# Designing a minibinder against a streptococcal CorA-like domain protein

The starting design is an 89-residue minibinder that lays its first strand alongside a strand of its target, a CorA-like domain protein from Streptococcus. All structures and outcomes described here are computed, and none has been measured.

Target sequence: MYYQLLKKLTTSSFDQVLTDASPFVAVLQPSEWLEKKEAFNIPIDMEFRIDSASSTKAEVNSDALTGTFKIPNRKDLLGPAIDFSFVLTDRGIIFIDQHDHASDLMASIEKSKKWKTPSLERFLYDFLETIIKDDLSLL

Starting binder sequence: SNEDNIAILVVDEKSFKIFVKKFGKVKELDDDDLDDEDVKALLAALKKNGVKVPKKLTYQVFEVDGKVLLILAGYNDDGEAELYAKLIK

Modelled complex:
């Protein structure tokens, strides 16, 4: 799934996020990420683990941030954390979302958030706020 | 209604430096900072969620349009940077 950061999170396409100057959000399955990752011009030495027991290992240019969001299982704090991986660049953010956790967050943000001056920073703030306030593990 | 929800980001050291550069100033926590009520609340929420918190922490404030997140960061046992975020109201 692809989005542009306009006055709100707005559904877009793969080709449009590559060609348009607007900041973008992508939410990909791991197989989609493997297929499309080179089109984003991201440093070639990045490898991601998508389970909660793994660490992200990346050799990156200084222009990209990679990592894993981990949300504690609020129903069972001893259970496995809910996680998904991300790549943040100056142009946009790509979520690698095997279990549709980031996808559910995007649906929430699309409904509830508007931006007078859209930016990756404002998106990232609202994304973190939604994780903290909303309990996706309970939905 | 108890606000125990947190967000955790796990990043490598290079990616953590990019995050810091992009999103604001980082400060090492000192003994006076540990008396801060928002820091205490975040540490308590991490403990309640079963998170092993590193002994050495830094903090920053992520502010957009007057809304504020407190972010603590430290290295886990695997040498990765973990960032812990909580809303400040």
């Amino acid at each position: 799934m692809y989005y542009q950061l306009l006055k709100k999170l707005t559904t877009s396409s793969f080709d449009q996020v590559l060609t348009d100057a607007s900041p973008f959000v992508a939410v990909l399955q791991p197989s989609e990420w493997l297929e499309k990752k080179e089109a984003f011009n991201i440093p070639i030495d990045m490898e991601f683990r998508i389970d909660s027991a793994s660490s992200t290992k990346a050799e990156v240019n200084s222009d990209a941030l990679t990592g894993t969001f981990k949300i504690p299982n609020r129903k069972d704090l001893l259970g496995p954390a809910i996680d998904f991986s991300f790549v943040l660049t100056d142009r946009g953010i790509i979520f690698i979302d095997q279990h549709d956790h980031a996808s559910d967050l995007m649906a929430s943000i699309e409904k509830s958030k508007k931006w007078k001056t859209p930016s990756l920073e404002r998106f990232l703030y609202d994304f973190l706020e939604t994780i903290i306030k909303d309990d996706l593990s309970l939905l | 209604s108890n606000e125990d929800n947190i967000a955790i980001l796990v990043v490598d050291e290079k990616s953590f430096k990019i995050f810091v550069k992009k999103f604001g100033k980082v400060k090492e926590l000192d003994d006076d900072d540990l008396d801060d009520e928002d820091v205490k609340a975040l540490l308590a929420a991490l403990k309640k969620n079963g998170v092993k918190v590193p002994k050495k922490l830094t903090y920053q404030v992520f502010e957009v349009d007057g809304k504020v997140l407190l972010i603590l960061a430290g290295y886990n046992d695997d040498g990765e940077a973990e960032l812990y975020a909580k809303l400040i109201k």

Binder Ile8 and Val10 pair through backbone hydrogen bonds with target Lys70 and Thr68. The binder's first helix lies by target Leu65, while its other strands cover the target helix bearing Tyr125, Leu128 and Ile132. Each round mutates the best design so far, called the reference, and is compared with it.

## Around the target helix

Round 1. Binder Leu69, on strand 3, rests against target Tyr125 and Leu128. Is Leu69Ile beneficial, detrimental or neutral?

Prediction: Beneficial, and Leu69Ile enters the reference. Isoleucine keeps both partners and also reaches target Ile132, while binder Ile18 gains contact with target Asp63. A beta-branched side chain suits a strand and may fit this hydrophobic surface better.

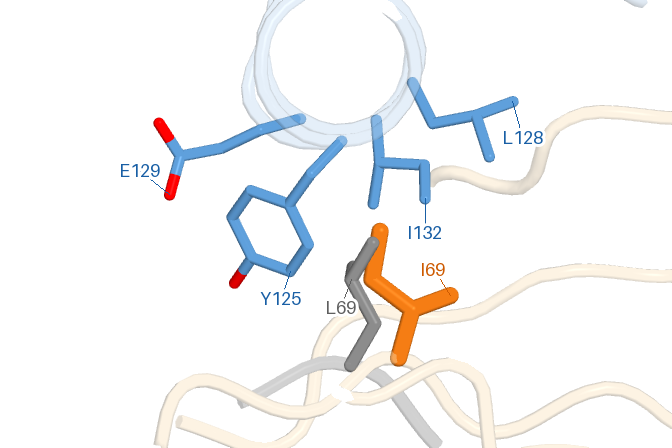
Leu69Ile beside target Tyr125, Leu128 and Ile132, with the old side chain gray, the new one orange and target residues blue. In every panel, a dashed line is a polar contact in that particular model; the discussion ignores those that don't recur across predictions.

Round 2. Binder Asn5, in a loop, touches target Arg74 and Ile132, hydrogen bonding to the arginine and to the isoleucine's backbone. Does Asn5Val compromise binding relative to the reference?

Prediction: Yes, it compromises it. Valine retains only the Ile132 contact, the binder shifts, and its Ile8, Ile18 and Phe23 lose contacts. The amide's hydrogen bonds, which valine cannot replace, probably help position the binder.

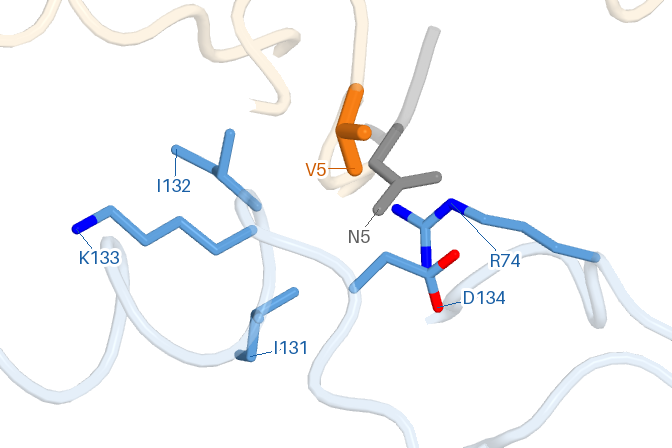
Asn5Val with target Arg74, Ile132 and neighboring residues.

Round 3. Binder Phe62, on strand 2, lies against target Leu124, Tyr125 and Leu128. Does Phe62Asn give a better, worse or equivalent binder?

Prediction: A much worse binder, with no reliable placement on the target. A small polar amide probably cannot cover the hydrophobic patch as the ring does.

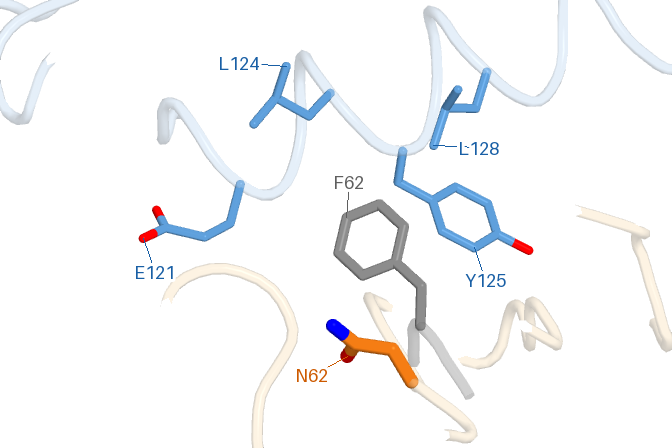
Phe62Asn with target Glu121, Leu124, Tyr125 and Leu128.

## The binder's first helix and first strand

Round 4. Binder Phe19, in helix 1, contacts target Leu65. Is Phe19Gln expected to increase affinity?

Prediction: No; a large decrease is expected. The complex can no longer be modelled with confidence, which suggests that nonpolar cover for Leu65 matters and that glutamine supplies it poorly.

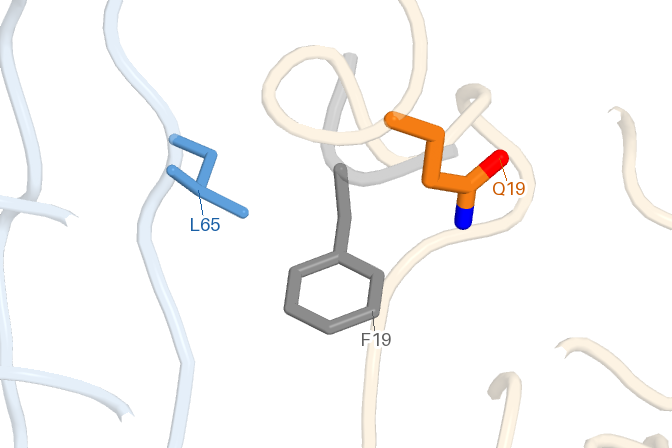
Phe19Gln near target Leu65, with the variant laid onto the reference pose.

Round 5. Binder Ala7, on strand 1, sits against target Ile131 and Ile132. Which label fits Ala7Asp: beneficial, detrimental or neutral?

Prediction: Strongly detrimental. No dependable bound arrangement emerges. The likely cost is stripping water from a carboxylate to bury it against isoleucines, which offer no compensating hydrogen bonds.

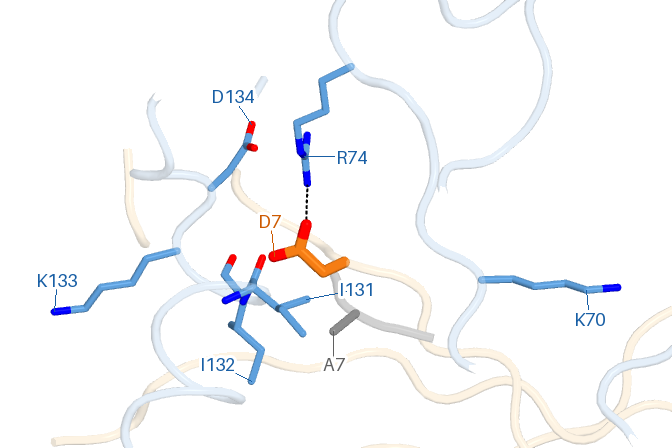
Ala7Asp with target Ile131, Ile132 and surrounding residues.

Round 6. Binder Ile6, in the loop before strand 1, touches target Pro72, while binder Ala7 meets target Ile131 and Ile132. Does Ile6Leu/Ala7Trp compromise binding?

Prediction: Yes, severely, and the binder's position becomes uncertain. Tryptophan may be too large for the space alanine occupies, but its effect cannot be separated from that of Ile6Leu.

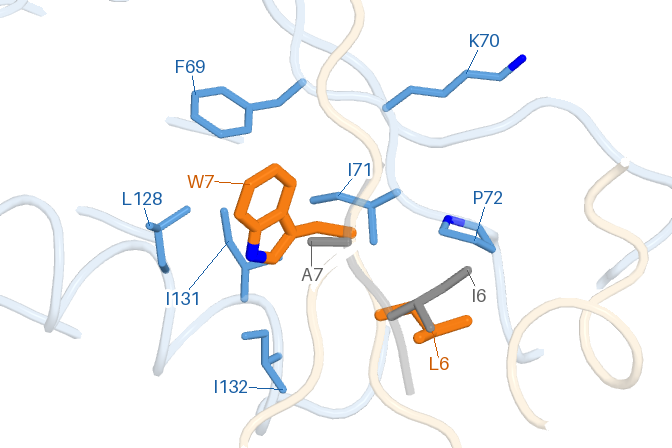
Ile6Leu/Ala7Trp with target residues including Pro72, Ile131 and Ile132.

Round 7. Binder Lys14, in helix 1, only grazes target Asp45. Is the Lys14Ile variant better, worse or equivalent?

Prediction: Equivalent, so the reference keeps lysine. Isoleucine brushes target Arg49, and binder Val11 picks up target Leu65. Position 14 seems too peripheral for a hydrophobic side chain to gain much burial.

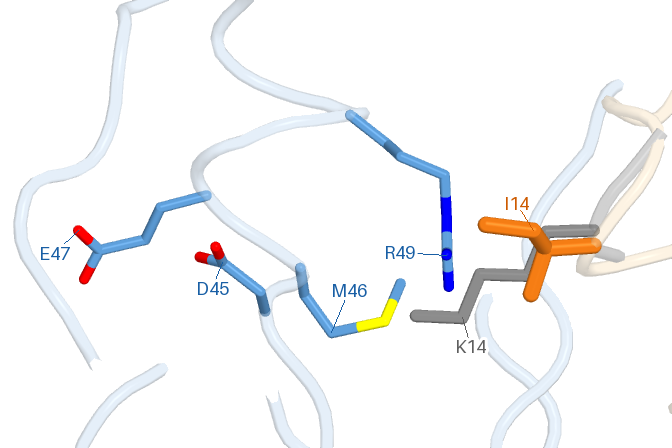
Lys14Ile with target Asp45, Met46, Glu47 and Arg49.

## The hydrophobic center and its charged rim

Round 8. Binder Phe62 covers target Leu124, Tyr125 and Leu128. Is Phe62Tyr expected to raise affinity?

Prediction: No; a decrease is expected. Tyrosine keeps Tyr125 and Leu128 and hydrogen bonds to the backbone of target Glu121, but loses Leu124. Binder Ile8 also parts from target Pro72. Keeping the ring appears less costly than substituting asparagine, yet accommodating the hydroxyl may disturb the fit more than its bond repays.

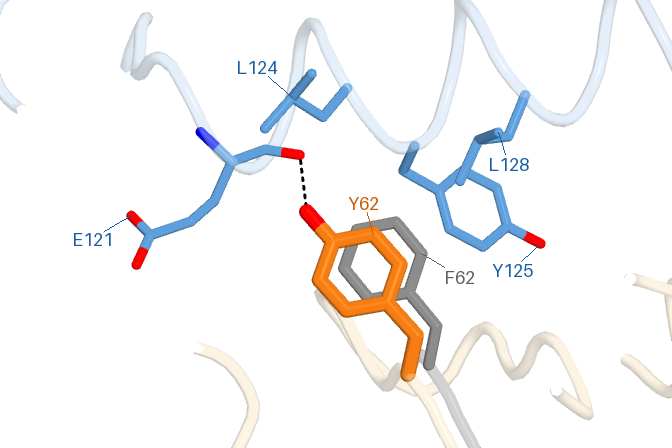
Phe62Tyr with target Glu121, Leu124, Tyr125 and Leu128.

Round 9. Binder Ile8 pairs with the backbone of target Lys70 and lies against Lys70 and Pro72. Binder Leu87, on strand 4, contacts target Glu129, Ile132 and Lys133. Is Ile8Lys/Leu87Val beneficial, detrimental or neutral?

Prediction: Highly detrimental, with no trustworthy model of the complex. The new lysine may repel target Lys70, and valine may fall short of the target helix. Either or both could be responsible.

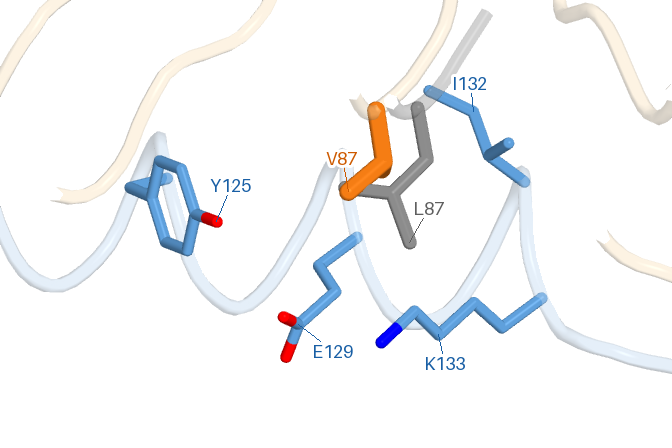
The Leu87Val mutation with target Tyr125, Glu129, Ile132 and Lys133.

Round 10. Binder Lys14 makes only glancing contact with target Asp45. Does Lys14Glu compromise binding?

Prediction: Yes, it does. Glutamate finds no lasting partner on the target. Since isoleucine is tolerated here, losing the positive charge is an unlikely cause; repulsion from target Asp45 and nearby Glu47 is more plausible.

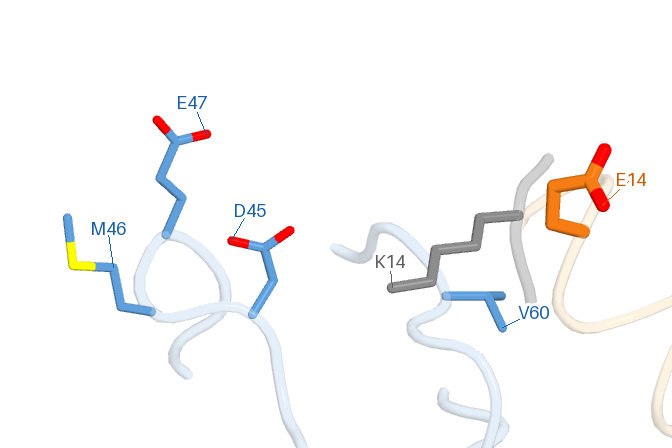
Lys14Glu with target Asp45, Met46, Glu47 and Val60.

Round 11. Binder Leu87 nestles among target Glu129, Ile132 and Lys133. Does Leu87Tyr make a better, worse or equivalent binder?

Prediction: A far worse binder, which cannot be placed with confidence. The long, rigid aromatic side chain may crowd a space suited to leucine.

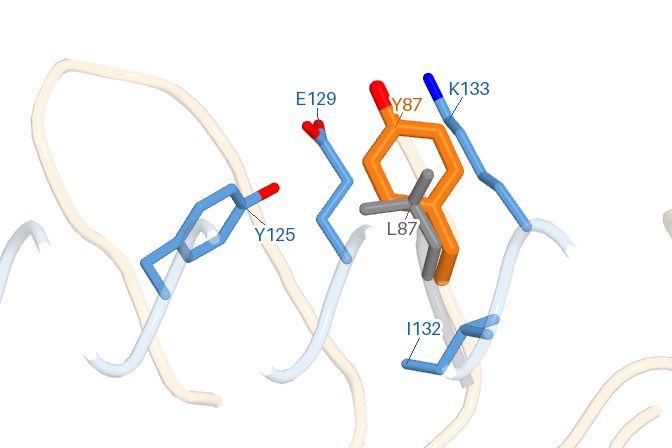
Leu87Tyr with target Tyr125, Glu129, Ile132 and Lys133.

## The binder's loops and outer strands

Round 12. In separate binder loops, Asn2 hydrogen bonds to the backbone of target Lys133, and Asp65 forms a salt bridge with target Arg122. Is Asn2Trp/Asp65Tyr expected to increase affinity?

Prediction: No; a steep drop is expected, and the binding mode is unresolved. Both mutations replace a small polar partner with a bulky aromatic, probably disrupting its bonds, but neither can be blamed individually.

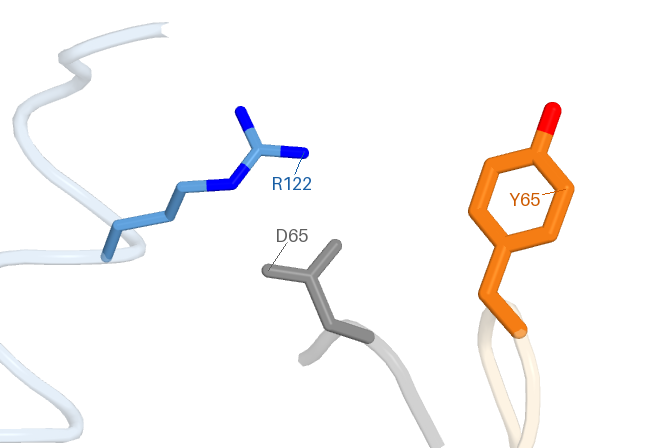
Asp65Tyr near target Arg122, with the variant laid onto the reference pose.

Round 13. Binder Val68, on strand 3, has only light contact with target Tyr125. Is Val68Ser beneficial, detrimental or neutral?

Prediction: Beneficial, so the reference now carries Val68Ser/Leu69Ile. Serine touches Tyr125 just as lightly, and the contacts do not explain the gain.

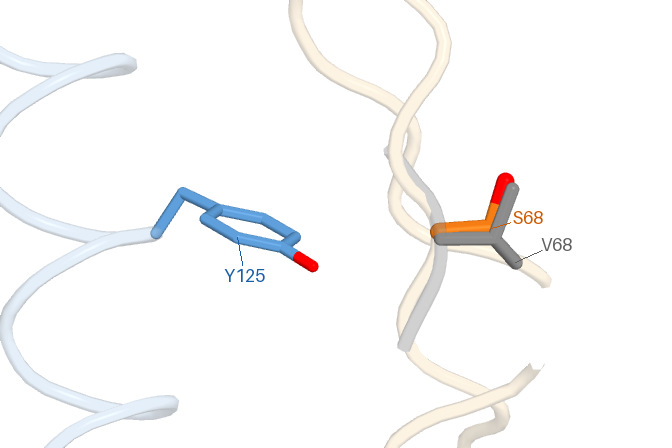
Val68Ser beside target Tyr125.

Round 14. Binder Asp65 pairs its negative charge with target Arg122. Does Asp65Gln compromise binding relative to the new reference?

Prediction: Yes, it weakens it. Glutamine lies against Arg122 and hydrogen bonds to it and to the backbone of target Thr117. The binder shifts: its Val10, Val11 and Ser15 gain contacts, while its Asn5 loses contacts with target Arg74 and Ile132. Neutral hydrogen bonds apparently do not make up for the salt bridge and the disturbed loop.

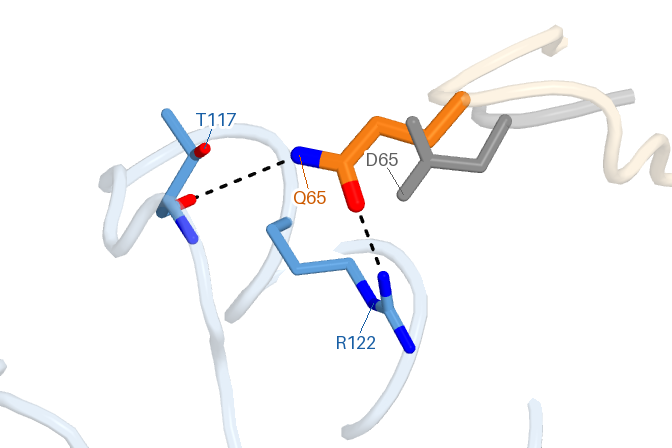
Asp65Gln with target Thr117 and Arg122.

Round 15. Binder Lys86, on strand 4, just brushes target Ile132. Is the Lys86His variant better, worse or equivalent?

Prediction: A worse binder. Histidine makes the same marginal contact, but binder Phe23 loses target Leu124 and binder Asn49 loses target Pro72. The effect may be indirect, as the local contacts offer no explanation.

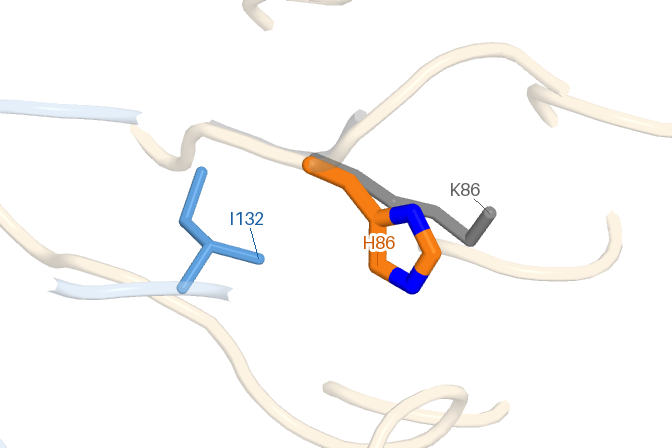
Lys86His beside target Ile132.

## The face of the target sheet

Round 16. Binder Leu9, on strand 1, leans on target Phe69 and Phe86. Is Leu9Asn expected to increase affinity?

Prediction: No; essentially no change is expected, and the reference keeps leucine. Asparagine contacts target Lys70 instead. Binder Phe19 gains target Phe86 and binder Phe23 gains target Leu128, while binder Asn5 loses contacts with target Arg74 and Ile132. The new hydrophobic contacts may offset the losses.

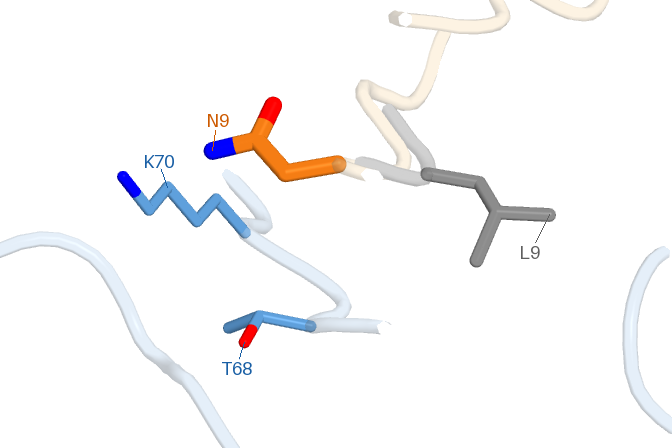
Leu9Asn with target Thr68 and Lys70, with the reference binder laid onto the new pose.

Round 17. Binder Leu9 meets target Phe69 and Phe86, while binder Ile18, in helix 1, touches target Asp63 and Leu65. Is Leu9Ile/Ile18Lys beneficial, detrimental or neutral?

Prediction: Strongly beneficial, and both mutations enter the reference. Ile9 keeps both phenylalanines, and Lys18 keeps Leu65 but not Asp63. Binder Phe19 gains target Phe86 and Leu88, and binder Lys22 gains target Leu65, although binder Phe23 loses target Leu124. Helix 1 may sit better against the target sheet, but neither mutation is tested alone, so the credit belongs to the pair.

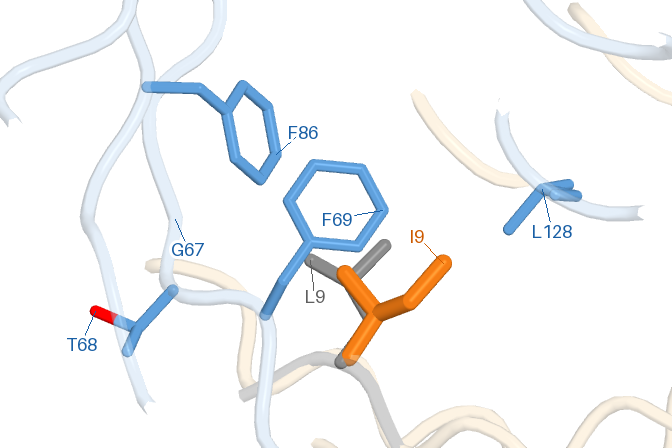
The Leu9Ile mutation with target Phe69, Phe86 and nearby residues.

## What this target wants from a binder

The best design overall carries Leu9Ile/Ile18Lys/Val68Ser/Leu69Ile. It is predicted to bind far better than the start, with a confidently modelled interface.

Final binder sequence: SNEDNIAIIVVDEKSFKKFVKKFGKVKELDDDDLDDEDVKALLAALKKNGVKVPKKLTYQVFEVDGKSILILAGYNDDGEAELYAKLIK

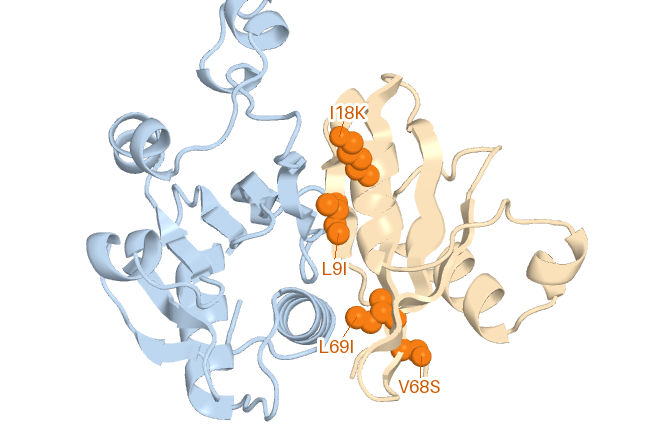
The final complex, with the target pale blue, the binder pale orange and side chains that differ from the start as orange spheres.

The predictions favor a paired strand flanked by closely fitted hydrophobic side chains. In the final model, the backbones of binder Ile8, Val10 and Asp12 pair with target Lys70, Thr68 and Thr66. Facing the target helix, the preferred binder residues are phenylalanine at 62, isoleucine at 69, leucine at 87 and a small alanine at 7. Facing the target sheet, they are phenylalanine at 19 and the combination of Ile9 with Lys18, although position 9 also tolerates asparagine.

At the rim, the predictions favor binder Asn5 for its hydrogen bond to the backbone of target Ile132, and binder Asp65 opposite target Arg122. The final model also has salt bridges from binder Lys22 to target Asp90 and from binder Lys67 to target Asp126 and Glu129, though no round mutates either lysine. In the binder, serine is preferred to valine at 68 and lysine to histidine at 86, for unclear reasons.

The binder changes they disfavor are polar groups at 19 or 62, negative charge at 7 or 14, a bulky aromatic at 87, and loss of the amide at 5 or the charge at 65.